A leucine near the target's C-terminus is the most distinctive residue of this site, with framework and loop side chains of the starting nanobody (VHH) gathered around it. The target is an RNA-binding S4 domain-containing protein from Sphingobium, and the sequence here may be a single domain of it. Every statement about binding rests on a prediction of the interface, so structures and outcomes alike are computed, not measured.

Target sequence: MADSAPAGNHGPSLRIDKFLWFARLAKSRSMAQKMAEDGHIRLNGRRIERAHSPVRAGDLITFPHPSGVRVVRVVQLPGRRGPAPEAQTCYEELKLGN

Starting nanobody: ELQLVESGGGLVQAGGSLTVSCAASGRTSDIIAMAWSRQAPGKERELVAGITAGGNTFYADTVKGRFTISRDNAKNTLYLQMNSLKPEDTAMYYCAAIDYSRRSGLSLEPYWGQGTQVTVSG

A model of the two together, with the target as the first chain:
């Protein structure tokens, strides 16, 4: 199906719910899980519906935030939910609007 | 350097259709995403639609189902087909291109075009 092509599975990955939570892009893992399961997240332009969808460095993630829709590029995968400066090294935001 | 030139804006009746175009020139090989954003008077610029280098698209909820973004890689041209236009779609439409060369803190800053005005009457 055109919208469900398999992604490559080589190299390190992190579940998207953990990525969003560890990178402080979601306030809780359950919020990140809900966003993914409700179909509000796009990974490299594809809508995802599973909280365990793998995220890799270089990926583009589009997701909702109280301030609007955000687009980030994954720089590196966090191993934990660390302090904000650590979390901020994990992504770069594409400033396409507010 | 990367240059973006929009065209195709104009005045259109509510319910009508319009296509805007964006020609990219210069260093285009490293573009990872392109997008259309718009700004109405007195409002902040908002993302309308985007397309990755791999061809996957994303849309703001306010335009989903009415607007279609596409890219002709051979011509380095980005398109936005706008159908079922509403007065609320009235804005300056800006083409954006993202590569890794323009970083500002934690953000990648796009290259922006000058914009093309779309005005929806009625």
């Amino acid at each position: 199906m055109a919208d469900s092509a398999p992604a490559g599975n080589h190299g390190p990955s992190l579940r998207i719910d953990k990525f969003l939570w560890f990178a402080r892009l979601a306030k809780s893992r359950s919020m990140a899980q809900k966003m993914a399961e409700d179909g509000h997240i796009r990974l490299n332009g594809r809508r995802i519906e599973r909280a365990h969808s793998p995220v890799r460095a270089g990926d583009l993630i589009t997701f909702p935030h109280p301030s609007g829709v955000r687009v980030v590029r994954v720089v590196q995968l966090p191993g934990r939910r660390g302090p904000a400066p650590e979390a901020q090294t994990c992504y770069e935001e594409l400033k396409l609007g507010n | 350097e990367l240059q973006l030139v929009e065209s195709g804006g104009g005045l259109v009746q509510a319910g009508g259709s319009l296509t805007v175009s964006c020609a990219a020139s210069g260093r285009t090989s490293d573009i990872i995403a392109m997008a259309w954003s718009r700004q109405a008077p007195g409002k902040e610029r908002e993302l309308v639609a985007g397309i990755t280098a791999g061809g996957n698209t994303f849309y703001a909820d306010t335009v989903k189902g009415r607007f279609t973004i596409s890219r002709d890689n051979a011509k380095n041209t980005l398109y936005l087909q706008m159908n079922s236009l509403k007065p609320e779609d009235t804005a300056m439409y800006y083409c954006a291109a993202i590569d890794y060369s323009r970083r500002s803190g934690l953000s990648l800053e796009p290259y922006w075009g000058q914009g093309t005005q779309v005005t929806v009457s009625g």

Numbering runs sequentially along each chain and follows no antibody scheme. The leucine is target L96, which touches binder A35, L47, I98 and W112 while its backbone hydrogen-bonds to binder S37. In the binder's CDR3, L106 and L108 pair backbone to backbone with the target stretch from E93 to K95, and R103 forms a salt bridge with target E92. CDR2 meets target N44, L60 and V71. Each round makes substitutions in the incumbent, the best design so far.

## Round 1: F58Y and R103S

With F58Y in CDR2 and R103S in CDR3, predicted binding is reduced. In the incumbent, F58 rests on target V71 and R103 pairs with target E92. Tyrosine adds a hydroxyl to a nonpolar contact, and serine cannot form a salt bridge. Either could be costly, but the variant has no reliable modelled placement to show which.

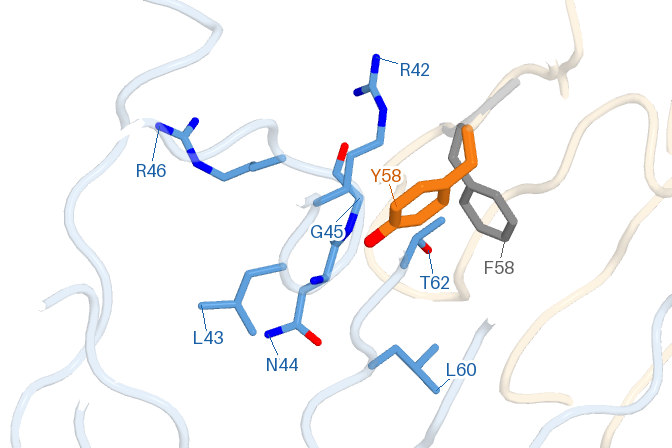
F58Y is overlaid on the earlier design's pose near target R42, N44, L60 and T62, with the old side chain gray, the new one orange and target residues blue. Dashes in these pictures mark polar contacts in a single prediction; the text goes by what most predictions agree on, which may be fewer bonds.

## Round 2: A35F and F58Y

Pairing A35F in CDR1 with F58Y underperforms in silico. Binder A35 lies against target L96, where a phenyl ring may not fit among the surrounding side chains. The new complex is too uncertain to confirm crowding, and F58Y could also be responsible.

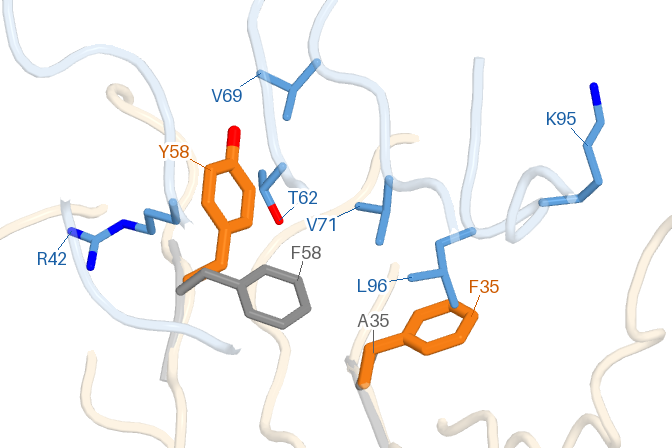
A35F and F58Y are overlaid on the earlier pose, with target T62, V69, V71 and L96.

## Round 3: R103I and L108A

The CDR3 substitutions R103I and L108A reduce predicted binding, so the start remains the incumbent. Both original side chains meet target E92, the arginine by charge and the leucine by packing. The variant cannot be placed with confidence, but losing the charge, the leucine's bulk or both is a plausible cause.

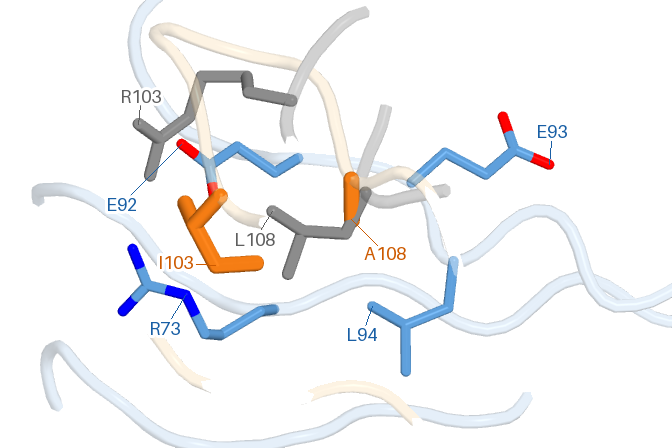
R103I and L108A appear on the earlier pose beside target R73, E92, E93 and L94.

## Round 4: I98V and L106G

With I98V and L106G, both in CDR3, predicted binding is greatly improved, and the pair is carried forward. Binder I98 touches target L94 and L96, whereas the shorter valine keeps only L94. Glycine at 106 gives up the leucine's contact with target Q88 but retains the backbone hydrogen bond to target E93.

Elsewhere, binder L47 now reaches target V69, and binder F58 reaches target T62. Trimming CDR3 may let the nanobody settle more fully against the target's strands, though neither substitution can take the credit alone.

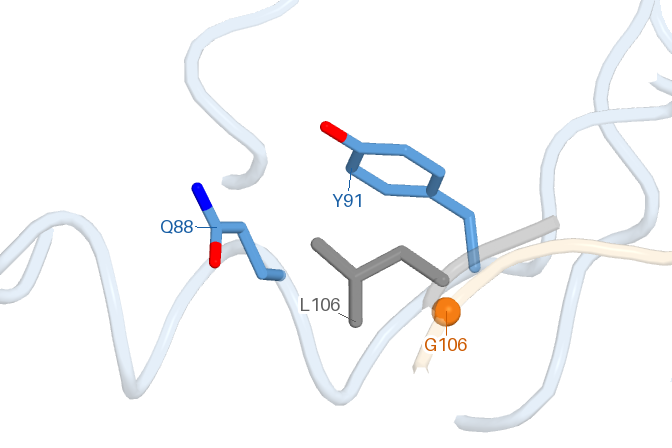
L106G is shown with target Q88 and Y91.

## Round 5: G106Y

G106Y alone underperforms the new incumbent in silico. The tyrosine keeps the backbone bond to target E93 and adds packing against target Q88 and T89, so the contacts do not explain the decline. A rigid ring may be awkward at this point in the loop, even though it touches more of the target.

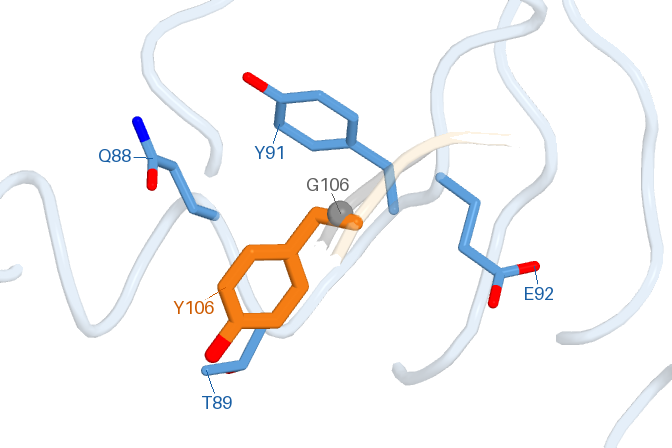
G106Y is shown beside target Q88, T89, Y91 and E92.

## Round 6: Y100L

Y100L in CDR3 improves predicted binding and joins the incumbent. Tyrosine and leucine both lie against target R73, so the partner is the same. Arginine has a nonpolar stem beneath its charged tip, and a compact aliphatic side chain may fit that surface better than the phenol does.

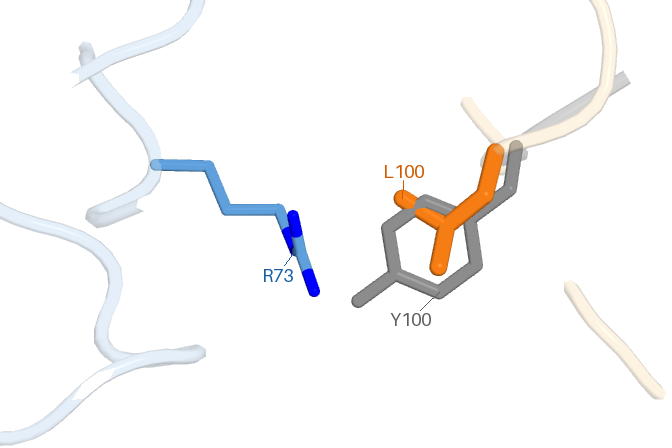
Y100L is shown with target R73.

## Round 7: N56G and S107I

The variant with N56G in CDR2 and S107I in CDR3 outperforms in silico and becomes the incumbent. Binder N56 hydrogen-bonds to the backbone of target N44 and leans on target G45 and R46. Glycine only grazes that loop, while binder T52 gains a contact with N44. At binder position 107, isoleucine meets target K95 as serine does, but offers more nonpolar surface to the lysine's stem.

Either a closer fit of CDR2 or better packing on the lysine could account for the gain, which comes despite binder P110 losing touch with target L96.

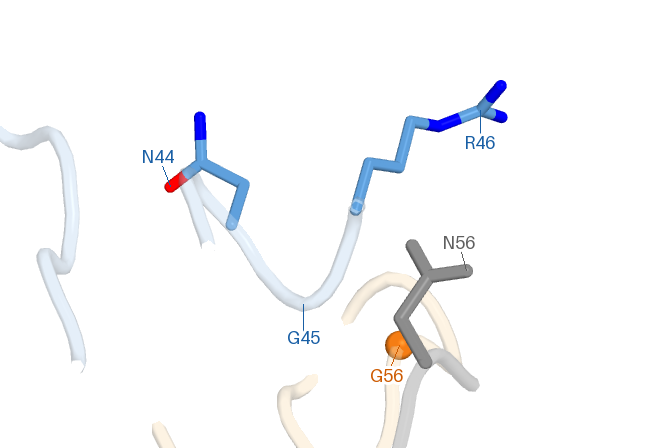
N56G is shown beside target N44, G45 and R46.

## Round 8: F58M and V98I

Predicted binding is sharply reduced by F58M together with V98I. The binder's ring at 58 spans target T62 and V71, and methionine leaves both for target V69. Isoleucine at 98 restores the starting residue and its contact with target L96, alongside L94. The missing ring is a likely cost, but renewed bulk at 98 would also fit round 4.

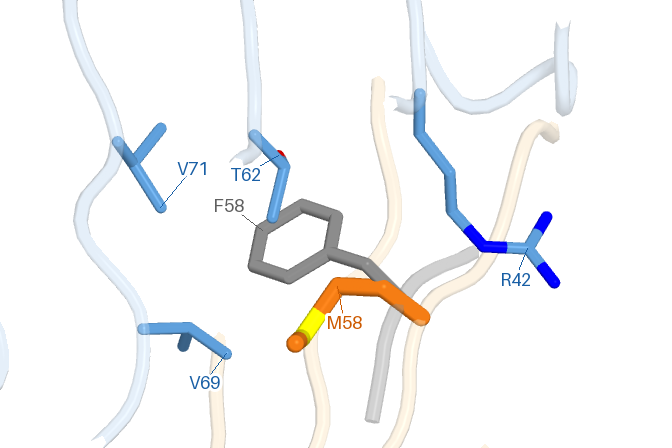
F58M is shown among target R42, T62, V69 and V71.

## Round 9: A96L and L108Q

Combining A96L and L108Q in CDR3 gives a variant that underperforms badly in silico. In the incumbent, L108 nestles against target R73, E92 and L94, and its backbone bonds to target E93 and K95. Binder A96 only brushes target L96. No dependable pose emerges for the variant, so a polar amide in the leucine's place and crowding at binder position 96 both remain possible explanations.

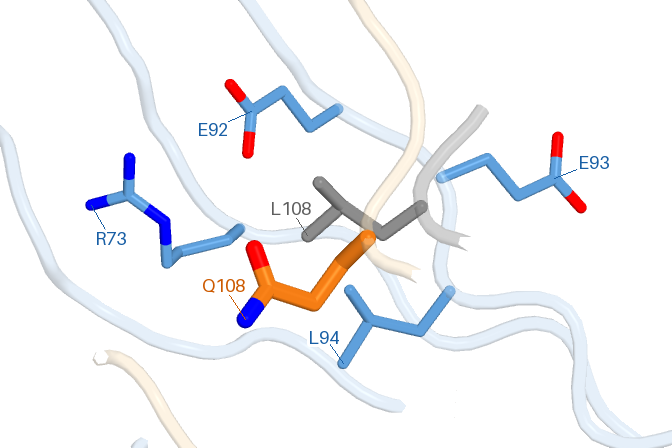
L108Q is shown with target R73, E92, E93 and L94.

## Round 10: G56Q

On its own, G56Q reduces predicted binding. Glutamine makes fuller contact with target N44 and G45 than glycine does, but binder T52 loses target N44, and binder T57 loses a backbone hydrogen bond to target R42. Binder K64 also comes near R42, bringing positive charges together. A long side chain at 56 seems to gain local contact at the expense of its neighbours' fit.

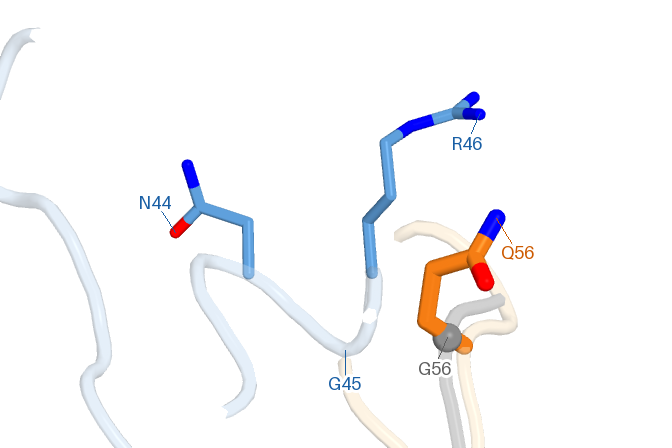
G56Q is shown next to target N44, G45 and R46.

## Round 11: R103N and L108F

With R103N and L108F, predicted binding is greatly reduced. Binder R103 sits near the like-charged target R73, but it also lies along target E92 and forms a salt bridge with it. Asparagine would remove the attraction along with the repulsion. Phenylalanine keeps position 108 hydrophobic, yet may be too broad for the space by target R73, E92 and L94. The variant's placement is too doubtful to check either idea.

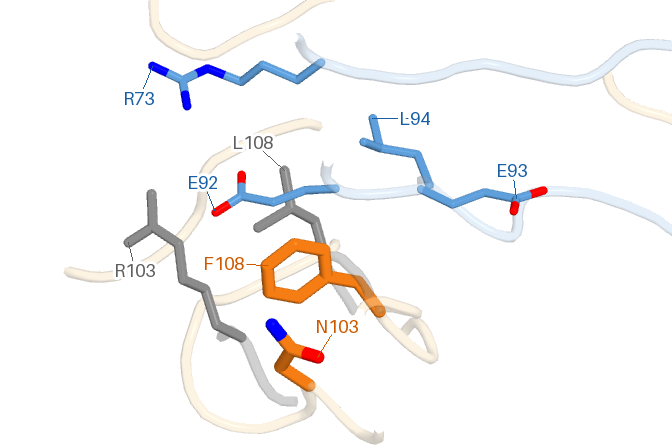
R103N and L108F are shown near target R73, E92, E93 and L94.

## Round 12: F58I and A96L

F58I with A96L underperforms by a wide margin in silico. Isoleucine at 58 touches target R42 instead of T62 and V71. The binder's new leucine at 96 finds no stable partner, where alanine skims target L96.

The hold on the target's tail also loosens in the model: binder A35 and S37 lose target L96, and binder E44 loses target N98. New packing between binder I32 and target L60, and a salt bridge from binder E109 to target K95, do not compensate. The pattern suggests a shifted nanobody, which either substitution could cause.

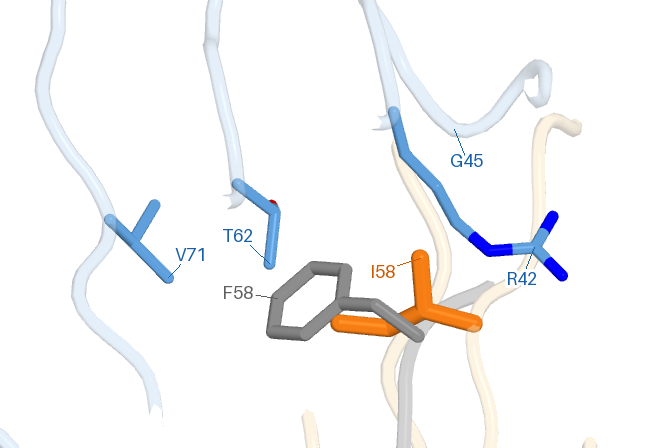
F58I is shown with target R42, G45, T62 and V71.

## Round 13: I32F and A33N

The CDR1 pair I32F and A33N strongly reduces predicted binding. The original residues make only glancing contact, I32 with target L60 and R73, and A33 with target L60 and L94. Both replacements are larger, and asparagine would bring a polar group near the leucines. Light contact may not mean spare room, although the lack of a trustworthy pose leaves the cause open.

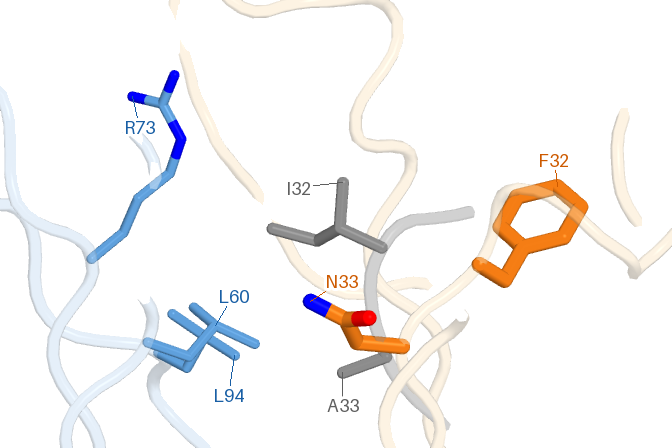
I32F and A33N are overlaid on the earlier pose near target L60, R73 and L94.

## Round 14: T52Q and L108N

Substituting T52Q in CDR2 and L108N in CDR3 leaves predicted binding much reduced. Glutamine keeps the threonine's contacts with target N44 and L60. Asparagine keeps the backbone bonds to target E93 and K95 and still touches L94, but loses the leucine's packing against target R73 and E92. This suggests that backbone pairing alone is not enough at 108. However, binder T57 also loses its bond to target R42, so a disturbed CDR2 may share the blame.

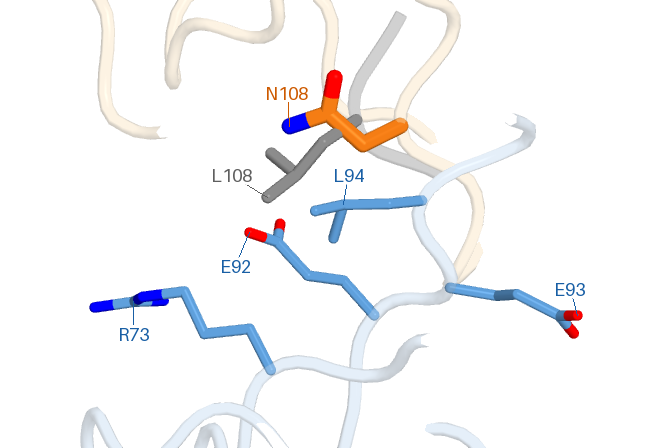
L108N is shown beside target R73, E92, E93 and L94.

## Round 15: E109W

After E109W in CDR3, predicted binding is essentially unchanged, and the incumbent stays. The glutamate hardly reaches target K95, whereas tryptophan lies against it. The extra packing may merely offset the loss of a negative charge near the lysine, or the position may contribute little.

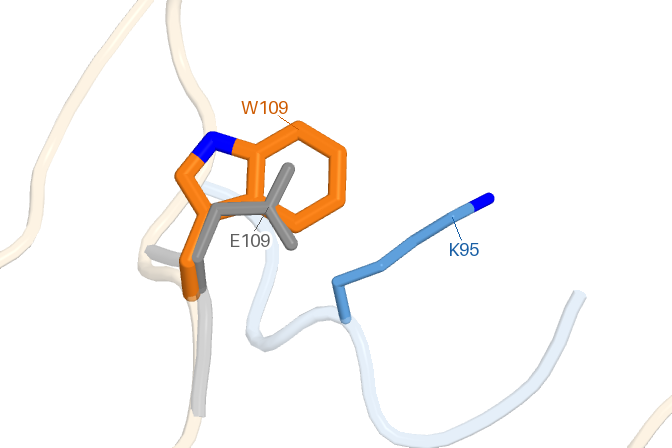
E109W is shown with target K95.

## Round 16: G106R

G106R performs about level with the incumbent in silico and is not kept. Arginine adds a contact with target Q88 and preserves the backbone bond to target E93, as every residue tried here does. Position 106 therefore need not be small, and a flexible, charged chain may be easier to accommodate than a tyrosine ring.

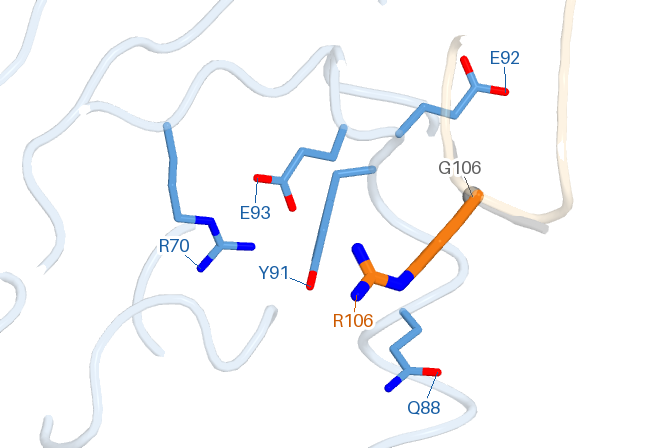
G106R is shown among target R70, Q88, Y91, E92 and E93.

## The final design

The best design is the incumbent from round 7, which carries N56G, I98V, Y100L, L106G and S107I. It far outperforms the start in silico, and its interface is predicted with confidence.

Final sequence: ELQLVESGGGLVQAGGSLTVSCAASGRTSDIIAMAWSRQAPGKERELVAGITAGGGTFYADTVKGRFTISRDNAKNTLYLQMNSLKPEDTAMYYCAAVDLSRRSGGILEPYWGQGTQVTVSG

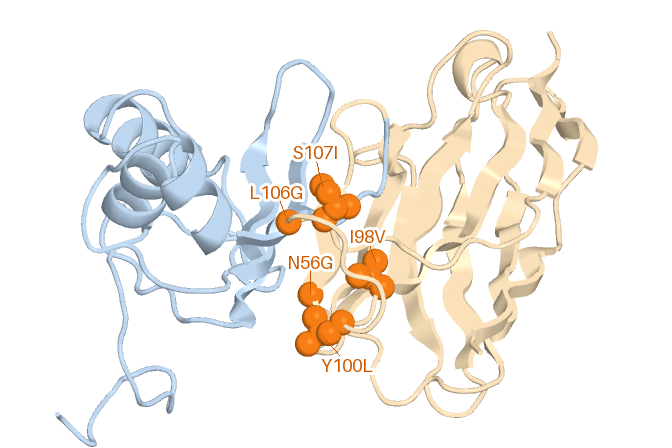
The whole final complex is shown with the target pale blue, the binder pale orange and the side chains that differ from the start as orange spheres.

## What this target wants from a binder

The predictions favor a CDR3 that pairs with the backbone of target E93 and K95 through binder positions 106 and 108. Leucine at 108 adds packing on target R73, E92 and L94, and arginine at 103 supplies the salt bridge to E92. In CDR2, phenylalanine at 58 covers target T62 and V71. Every variant that replaces one of these three side chains underperforms, although each carries a second substitution, so their individual weights are unknown.

Around target L96, the favored arrangement keeps binder A35 and A96 small, with L47 and W112 providing hydrophobic contact and S37 a hydrogen bond. Aliphatic side chains suit the nearby surface: leucine at binder 100 against target R73, valine at 98 against target L94, and isoleucine at 107 against target K95. Only the first is tested alone. Glycine is preferred to glutamine at binder 56, beside the target's N44 loop. Binder position 106 accepts glycine or arginine, and 109 accepts glutamate or tryptophan.

The predictions argue against tyrosine at binder 106 and, on the weaker evidence of paired substitutions, against enlarging binder residues 32, 33, 35 or 96. Added contact at 56, 106 or 109 brings no predicted gain in these rounds, so a new side chain is best judged by how the whole interface sits around it.